The binder covers a surface of a Zoogloea helix-turn-helix transcriptional regulator where several helices end and turn into loops. Leucines and alanines lie there among charged side chains. The binder is a nanobody (VHH).

Target sequence: MWEDRIVCRLRNSSYRRRNGLDAAAAFGKVLRRLRRQRGLTQEQLGLESDLRRTYVSVLELGRQQPSLTTILKLAAALGEPPGALVDLAADELRRGHHKPRQS

Starting nanobody: EVQLVESGGGVVQPGGSLRLSCAASGSIFNARVMAWYRQAPGKQRELVALIFRRGYTNSADSVKGRFTISRVNAKDTVYLQMNSLRPEDTALYYCYMFRLSSSSAEFYWGQGTLVTVSS

Structure prediction before any mutation:
């Protein structure tokens, strides 16, 4: 009985901390935003960047971090400079850190 | 090796039109994406319009309906038809092309062509 409650508290605490600093989630938000701004489906972006549509979906959901090569392919396919997606992802992380939970 | 050469910039009155062009030098480049960016003094470079090899296009909201991007794949050439020009369109316009090789993404920028819209 009490062990289940202890495990639940520990899982909840650890889960919250990891979610607050996830660079993969920030990248995924940026990727989806830019793709939609360009009027592309996930399949079309995959074709232009030589990536599978399902992998584009995984990246947008923040489930995996992209390799450097993948970042470069996506930036180019979106008509962005090589480092633009990284800069924008860093901005997303800063926006989350600029408004931390109240002290 | 590969150079992008822009042309077509100049001085025009508000409401006027210009056509920018940009060609890649060298053998068949076969860009996946071609685009135009612009940078006004004191501002960040911004995307104006892009076009994919398969023909999809996208334009910034600020130029939608006034600017039209097009490309000729056999010539590795991209164009920007700029109509109903406004003073806020004054900027240095850069050509951008992306080519994907088996092991790398290749990004190319032109030197820029100046567009001045003056009253």
């Amino acid at each position: 009985m009490w062990e289940d409650r202890i495990v639940c508290r520990l899982r909840n605490s650890s889960y919250r901390r990891r979610n607050g600093l996830d660079a993969a989630a920030a990248f995924g938000k940026v990727l989806r935003r830019l793709r939609r701004q360009r009027g592309l489906t996930q399949e079309q972006l995959g074709l232009e960047s030589d990536l599978r549509r399902t992998y584009v979906s995984v990246l947008e959901l923040g489930r995996q971090q992209p390799s450097l090569t993948t970042i470069l392919k996506l930036a180019a396919a979106l008509g962005e400079p090589p480092g633009a997606l990284v800069d924008l992802a860093a901005d997303e992380l800063r926006r989350g850190h600029h408004k931390p939970r109240q002290s | 090796e590969v150079q992008l050469v822009e042309s077509g910039g100049g001085v025009v009155q508000p409401g006027g039109s210009l056509r920018l062009s940009c060609a890649a030098s060298g053998s068949i480049f076969n860009a996946r994406v071609m685009a135009w960016y612009r940078q006004a003094p004191g501002k960040q470079r911004e995307l104006v319009a892009l076009i994919f090899r398969r023909g999809y296009t996208n334009s910034a909201d600020s130029v939608k309906g006034r600017f039209t991007i097009s490309r000729v794949n056999a010539k590795d050439t991209v164009y920007l038809q700029m109509n109903s020009l406004r003073p806020e369109d004054t900027a240095l316009y850069y050509c951008y092309m992306f080519r994907l090789s088996s092991s790398s993404a290749e990004f190319y920028w032109g030197q820029g062509t100046l567009v001045t819209v003056s009253s």

Residues are numbered sequentially along each chain, not by an antibody scheme. All structures and effects on binding described here are computed, and none is measured. Each candidate is made from, and compared with, the best design so far, called the reference.

## Candidate 1

The edit is phenylalanine 98 to tyrosine, in the binder's CDR3. The starting design has no reliable placement on the target, so Phe98 has no assignable contacts. Predicted binding stays about level. The added hydroxyl leaves the placement unresolved, and the edit is dropped.

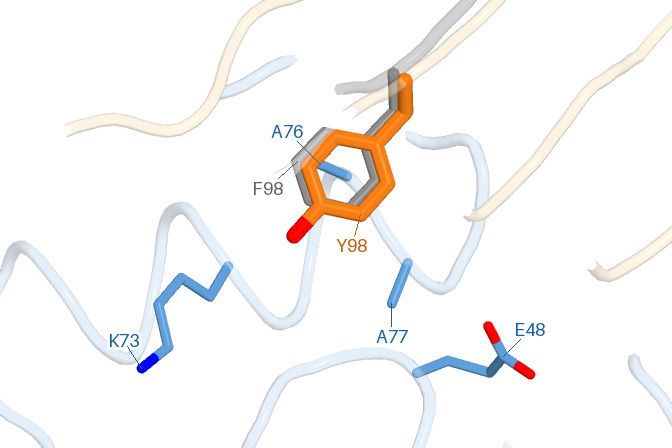
Phenylalanine 98 to tyrosine, with the old side chain gray, the new one orange, and target Glu48, Lys73, Ala76 and Ala77 blue. Throughout, dashed lines are the polar contacts of just the one model drawn; the description keeps to bonds found in a majority of the models.

## Candidate 2

CDR3 takes two edits, tyrosine 96 to arginine and phenylalanine 107 to isoleucine, again with no earlier contacts to compare. The result is a predicted gain, and this becomes the reference. The nanobody now adopts a defined position, with Arg96 hydrogen bonding to the backbone of target Gly79 and Ile107 resting against target Pro81. Either edit, or both, could be responsible.

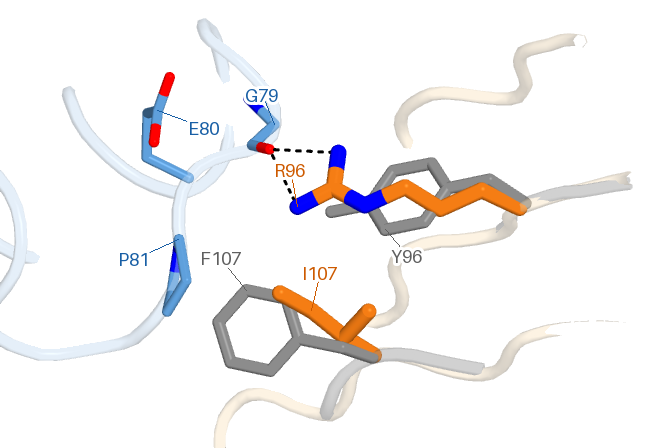
Tyrosine 96 to arginine and phenylalanine 107 to isoleucine near target Gly79, Glu80 and Pro81, with the old binder overlaid on the new pose.

## Candidate 3

Phenylalanine 98 to isoleucine replaces a ring that touches target Ala76, Gly79 and Glu80. Predicted affinity falls sharply. No dependable binding geometry remains, perhaps because a smaller, branched side chain cannot cover this helix end as a flat ring does.

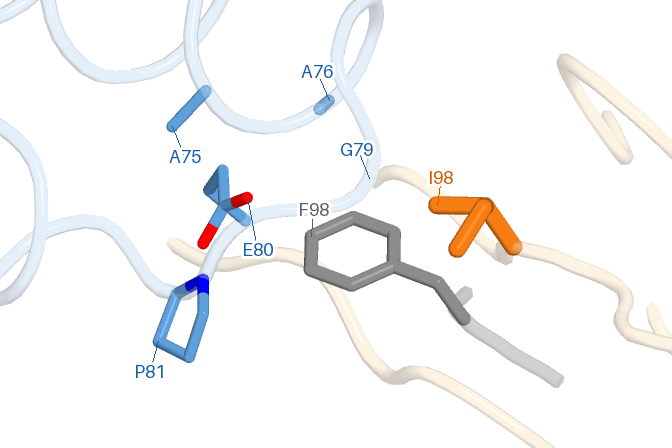
Phenylalanine 98 to isoleucine, beside target Ala76, Gly79 and Glu80.

## Candidate 4

This candidate combines phenylalanine 52 to aspartate, leucine 100 to tryptophan and isoleucine 107 to tryptophan. Phe52, in CDR2, sits among target Arg38, Leu40, Glu48 and Ala77; Leu100 grazes target Ala76, and Ile107 meets target Pro81. A large predicted loss follows, and the nanobody's position becomes uncertain. Burying a carboxylate near target Glu48 is a plausible cost, though the bulky tryptophans may contribute.

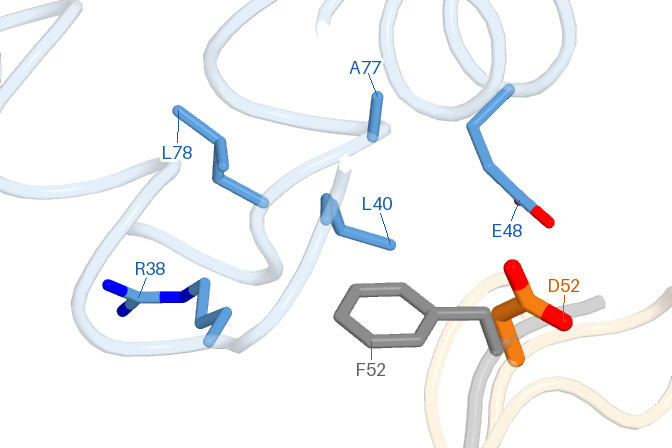
Phenylalanine 52 to aspartate, overlaid on the earlier pose among target Arg38, Leu40, Glu48 and Ala77.

## Candidate 5

Valine 33 to threonine alters a CDR1 residue lying against target Gly79. The modelled interaction gets much stronger, and the edit is carried forward.

Thr33 keeps that contact and adds hydrogen bonding to the backbone of target Ala76 and Ala77. Carbonyls at a helix's end lack their usual helical partners, so a hydroxyl on a valine-sized side chain probably suits this spot. Elsewhere, binder Arg53 gains a salt bridge to target Asp50, binder Ala105 moves from target Pro82 to Leu72, and binder Asn58 loses its hydrogen bond to target Gln37.

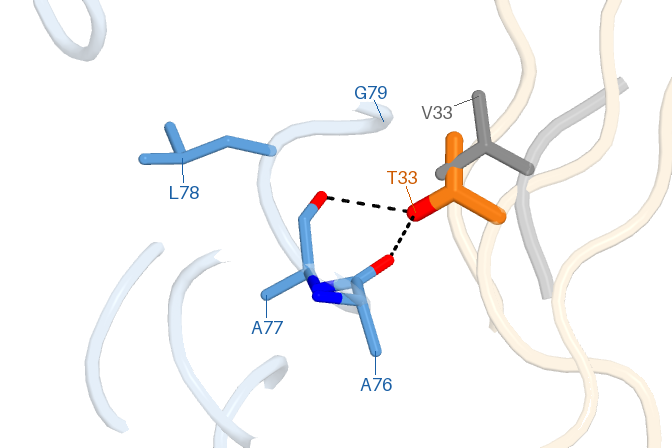
Valine 33 to threonine, beside target Ala76, Ala77, Leu78 and Gly79.

## Candidate 6

The edits are asparagine 58 to glutamine and phenylalanine 98 to aspartate. Asn58, in CDR2, touches target Arg38, while Phe98 now covers target Ala75, Ala76 and Glu80. Together they are predicted to impair binding severely, leaving no trustworthy placement. Trading a ring for a negative charge near target Glu80 is a likely cause, although the glutamine is not tested separately.

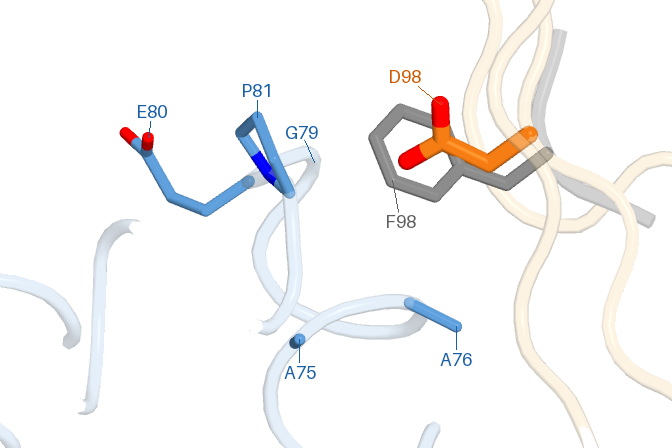
Phenylalanine 98 to aspartate, near target Ala75, Ala76 and Glu80.

## Candidate 7

Threonine 33 to valine comes with phenylalanine 52 to methionine and isoleucine 107 to valine. The old residues respectively bond to the target backbone at Ala76 and Ala77, fill the patch around target Leu40, and touch target Pro81. Predicted affinity falls steeply, and the complex is no longer well defined. Valine removes the hydroxyl, but earlier designs held their position with Val33, so the other edits probably add to the damage.

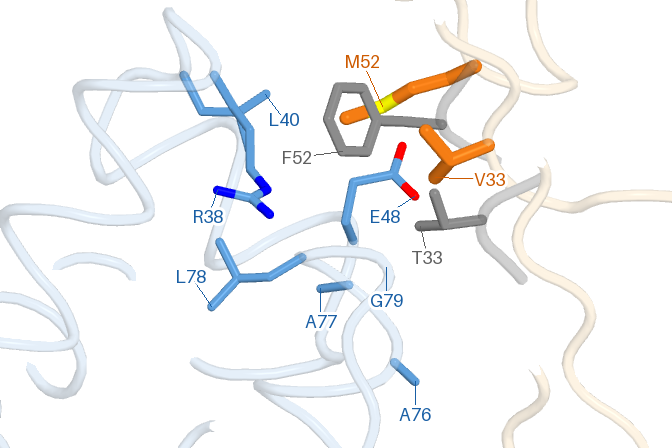
Phenylalanine 52 to methionine and threonine 33 to valine, with target Arg38, Leu40, Glu48, Ala76 and Ala77.

## Candidate 8

In CDR2, tyrosine 56 to phenylalanine accompanies asparagine 58 to phenylalanine. Tyr56 lies against target Leu40 and Gln44, and Asn58 against target Arg38. The modelled interaction is about as strong as before, so the reference stays.

The nanobody shifts, bringing Phe56 to target Gly39 and Phe58 to target Gln37 and Arg38. Binder Thr33 gives up target Ala76 and Gly79 and hydrogen bonds to target Glu48, while binder Arg32 bonds to the backbone of target Leu47. The exchanges appear to cancel.

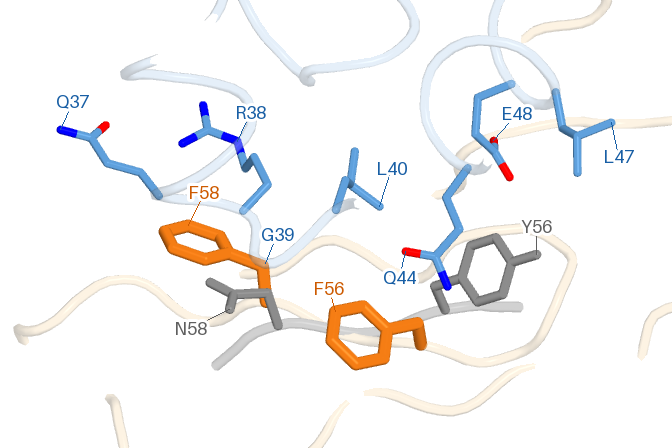
Tyrosine 56 and asparagine 58 each to phenylalanine, near target Gln37, Arg38, Gly39, Leu40 and Gln44.

## Candidate 9

Alanine 105 to valine enlarges a CDR3 residue that touches target Leu72. This is predicted to improve binding and joins the reference. Val105 reaches target Ala76 and Pro82 as well as Leu72. The broader nonpolar contact seems to outweigh the loss of binder Arg96's hydrogen bond to target Gly79.

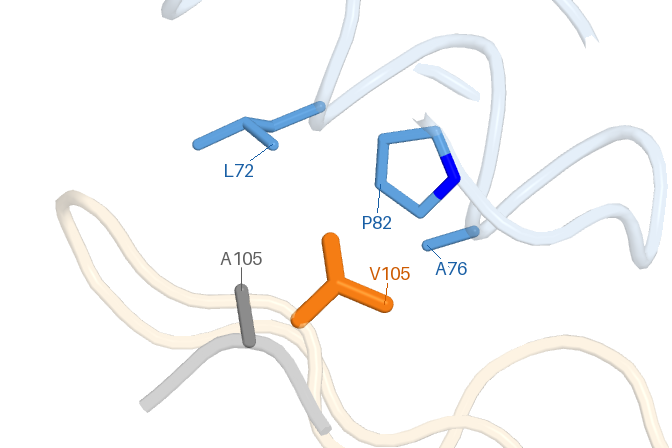
Alanine 105 to valine, with target Leu72, Ala76 and Pro82.

## Candidate 10

The edits are arginine 32 to asparagine, tyrosine 56 to leucine and serine 104 to glycine. Arg32, in CDR1, bonds to the backbone of target Glu48, forms a salt bridge with target Asp50 and touches target Ala76. Tyr56 contacts target Leu40 and Gln44, and Ser104 only brushes target Leu72. Predicted affinity rises, and all three edits are kept.

Asn32 retains only target Ala76, Leu56 retains only target Gln44, and Gly104 has no consistent partner. Binder Phe98 and Leu100 also lose touch with target Ala76. The contacts do not explain this gain.

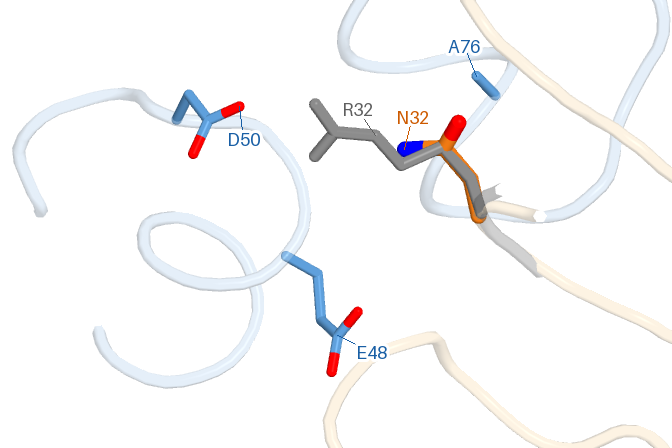
Arginine 32 to asparagine, near target Glu48, Asp50 and Ala76.

## Candidate 11

Arginine 54 to lysine is paired with arginine 96 to tyrosine. Arg54, in CDR2, lies along target Leu47 and Glu48, with a backbone hydrogen bond to the latter; Arg96 scarcely reaches target Pro81. The modelled interaction gets weaker.

Lys54 holds target Glu48 but loses Leu47. Tyr96 settles against target Gly79 and Glu80, bonding to the Glu80 backbone, and binder Tyr37 and Phe98 gain contacts. However, binder Thr33 loses its bond to target Ala76, so the new contacts may come at the expense of more useful ones.

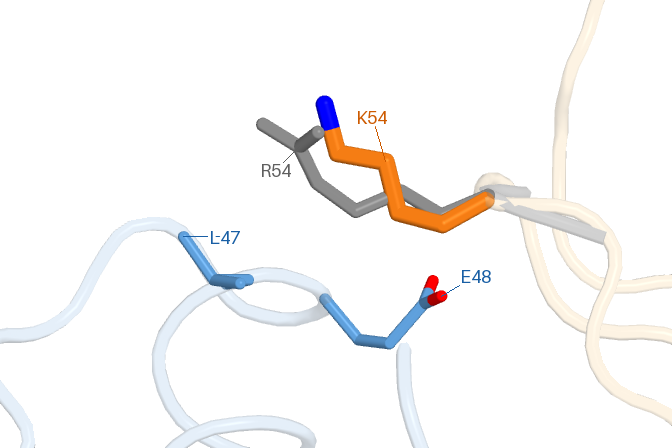
Arginine 54 to lysine, beside target Leu47 and Glu48.

## Candidate 12

Phenylalanine 98 to proline and isoleucine 107 to valine both face one target loop, where Phe98 spans Gly79, Glu80 and Pro81 and Ile107 shares Pro81. The predicted loss is large, with no convincing placement left. Both side chains shrink, and proline may also distort the CDR3 backbone.

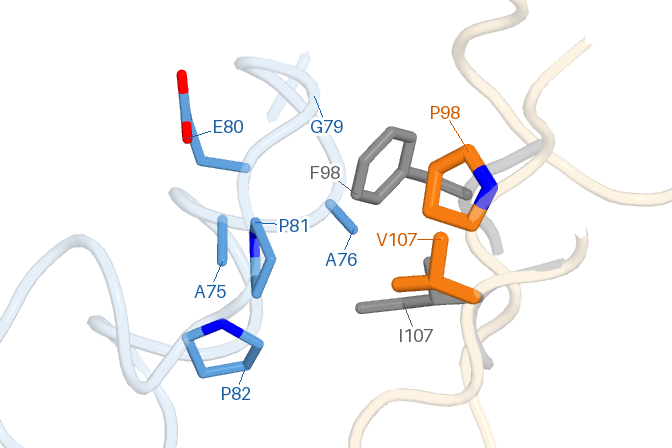
Phenylalanine 98 to proline and isoleucine 107 to valine, overlaid on the earlier pose near target Gly79, Glu80 and Pro81.

## Candidate 13

Here the edits are phenylalanine 52 to leucine, asparagine 58 to tyrosine and leucine 100 to phenylalanine. Phe52 occupies the patch around target Leu40, Asn58 now bonds to the backbone of target Arg38, and Leu100 contacts target Leu72 and Lys73. The modelled interaction gets far weaker.

Leu52 no longer reaches target Arg38, and Tyr58 touches target Gln37 and Arg38 without the hydrogen bond. Phe100 meets target Ser49, Lys73 and Ala76. A looser hold on Arg38 may matter, but the three effects cannot be separated.

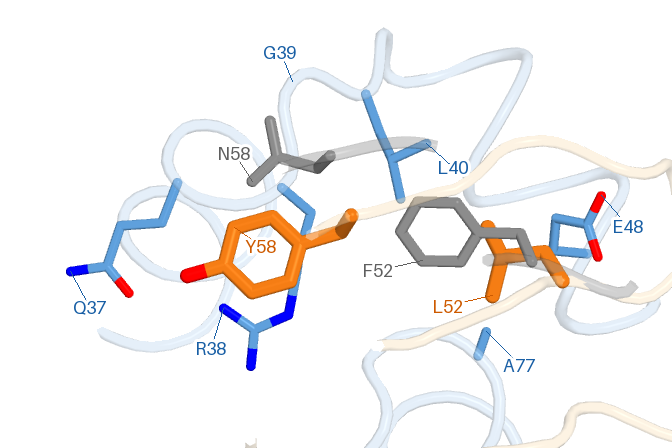
Phenylalanine 52 to leucine and asparagine 58 to tyrosine, with target Gln37, Arg38, Leu40, Glu48 and Ala77.

## Candidate 14

The sole edit, phenylalanine 52 to isoleucine, replaces the ring between target Arg38, Leu40, Glu48 and Ala77. It is predicted to impair binding greatly. Ile52 touches only target Glu48. Binder Arg53 loses its bonds to target Leu47 and Asp50, and binder Asn58 its bond to target Arg38, suggesting that the ring also positions the rest of CDR2.

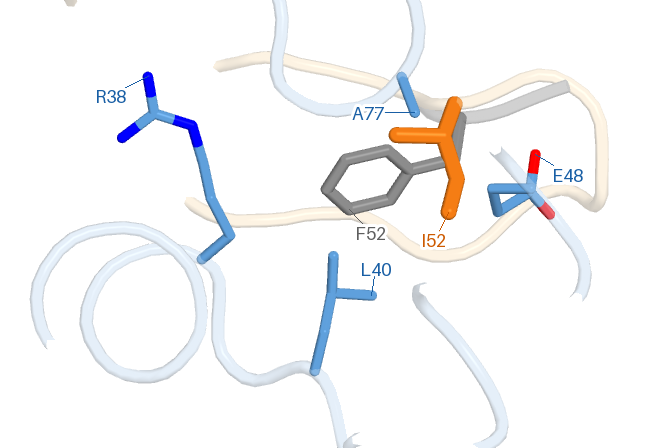
Phenylalanine 52 to isoleucine, among target Arg38, Leu40, Glu48 and Ala77.

## Candidate 15

Threonine 33 to asparagine is combined with leucine 56 to serine. Thr33 bonds to the helix end at target Ala76 and Ala77, and Leu56 leans on target Gln44. Predicted affinity falls a long way, and the nanobody cannot be placed reliably. Asparagine can donate hydrogen bonds but may have the wrong reach here, while serine offers less packing surface than leucine.

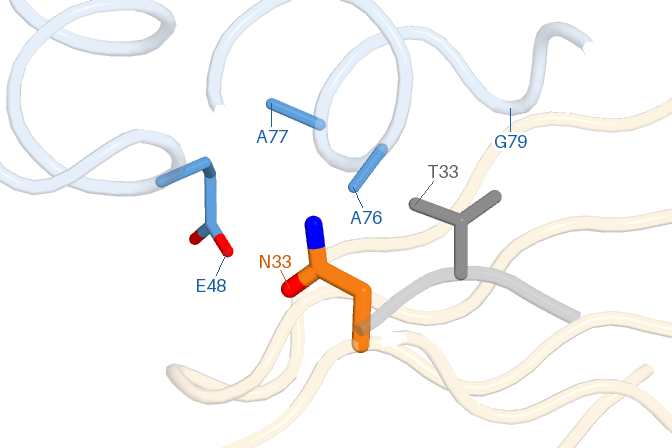
Threonine 33 to asparagine, near target Glu48, Ala76, Ala77 and Gly79.

## Candidate 16

Isoleucine 107 to glutamate puts a charge on a residue that touches target Pro81. Predicted binding is essentially unchanged, and the edit is not adopted. Glu107 still lies against Pro81, probably through its methylene groups, although binder Asn58 loses its hydrogen bond to target Arg38.

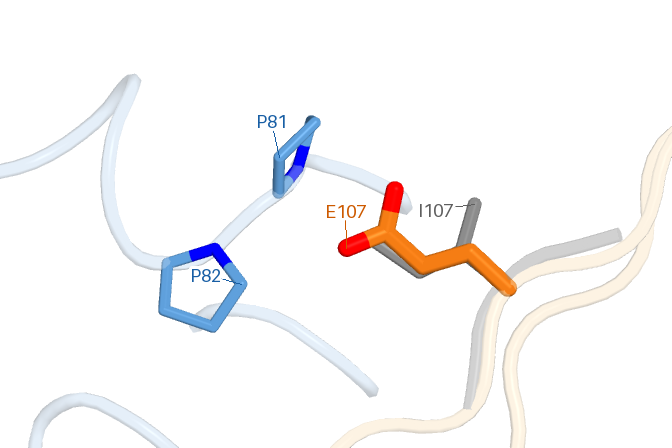
Isoleucine 107 to glutamate, beside target Pro81 and Pro82.

## The final design and what the target favors

Candidate 10 is the best design overall, with a large predicted gain over the start and a confidently modelled interface. Its edits leave Asn32, Thr33, Leu56, Arg96, Gly104, Val105 and Ile107.

Final nanobody: EVQLVESGGGVVQPGGSLRLSCAASGSIFNANTMAWYRQAPGKQRELVALIFRRGLTNSADSVKGRFTISRVNAKDTVYLQMNSLRPEDTALYYCRMFRLSSSGVEIYWGQGTLVTVSS

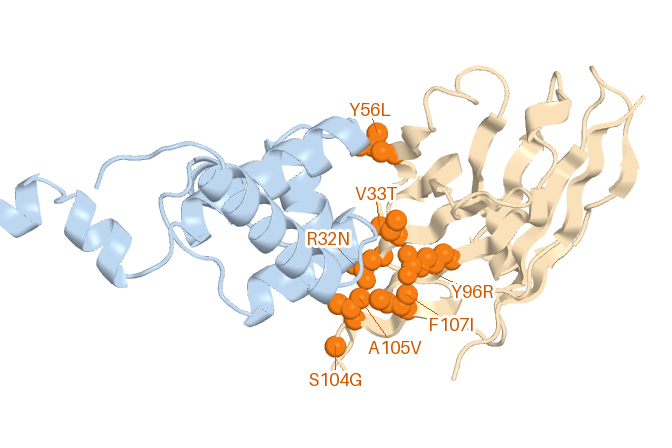
The final complex, with the target pale blue, the binder pale orange and side chains that differ from the start as orange spheres.

The predictions favor a binder built around Thr33, Phe52 and Phe98. Thr33 offers a compact hydroxyl to the target backbone at Ala76 and Ala77. Phe52 sets an aromatic ring among target Arg38, Leu40, Glu48 and Ala77, and Phe98 lays another across the target loop from Gly79 to Pro81.

Around this core, binder Arg53 and Arg54 engage target Leu47 and Glu48, with Arg53 also pairing with target Asp50, and binder Asn58 bonds to the backbone of target Arg38. The surface around target Leu72 takes nonpolar side chains from binder positions 100 and 105, with valine favored over alanine at 105. Binder position 107 accepts either isoleucine or glutamate against target Pro81.

The clearest thing to avoid is losing the ring at binder position 52 or 98. Isoleucine alone at either site gives a large predicted loss, as does every combination that removes one of these rings. The predictions also disfavor valine at position 33 and, less certainly because it comes with another edit, asparagine there.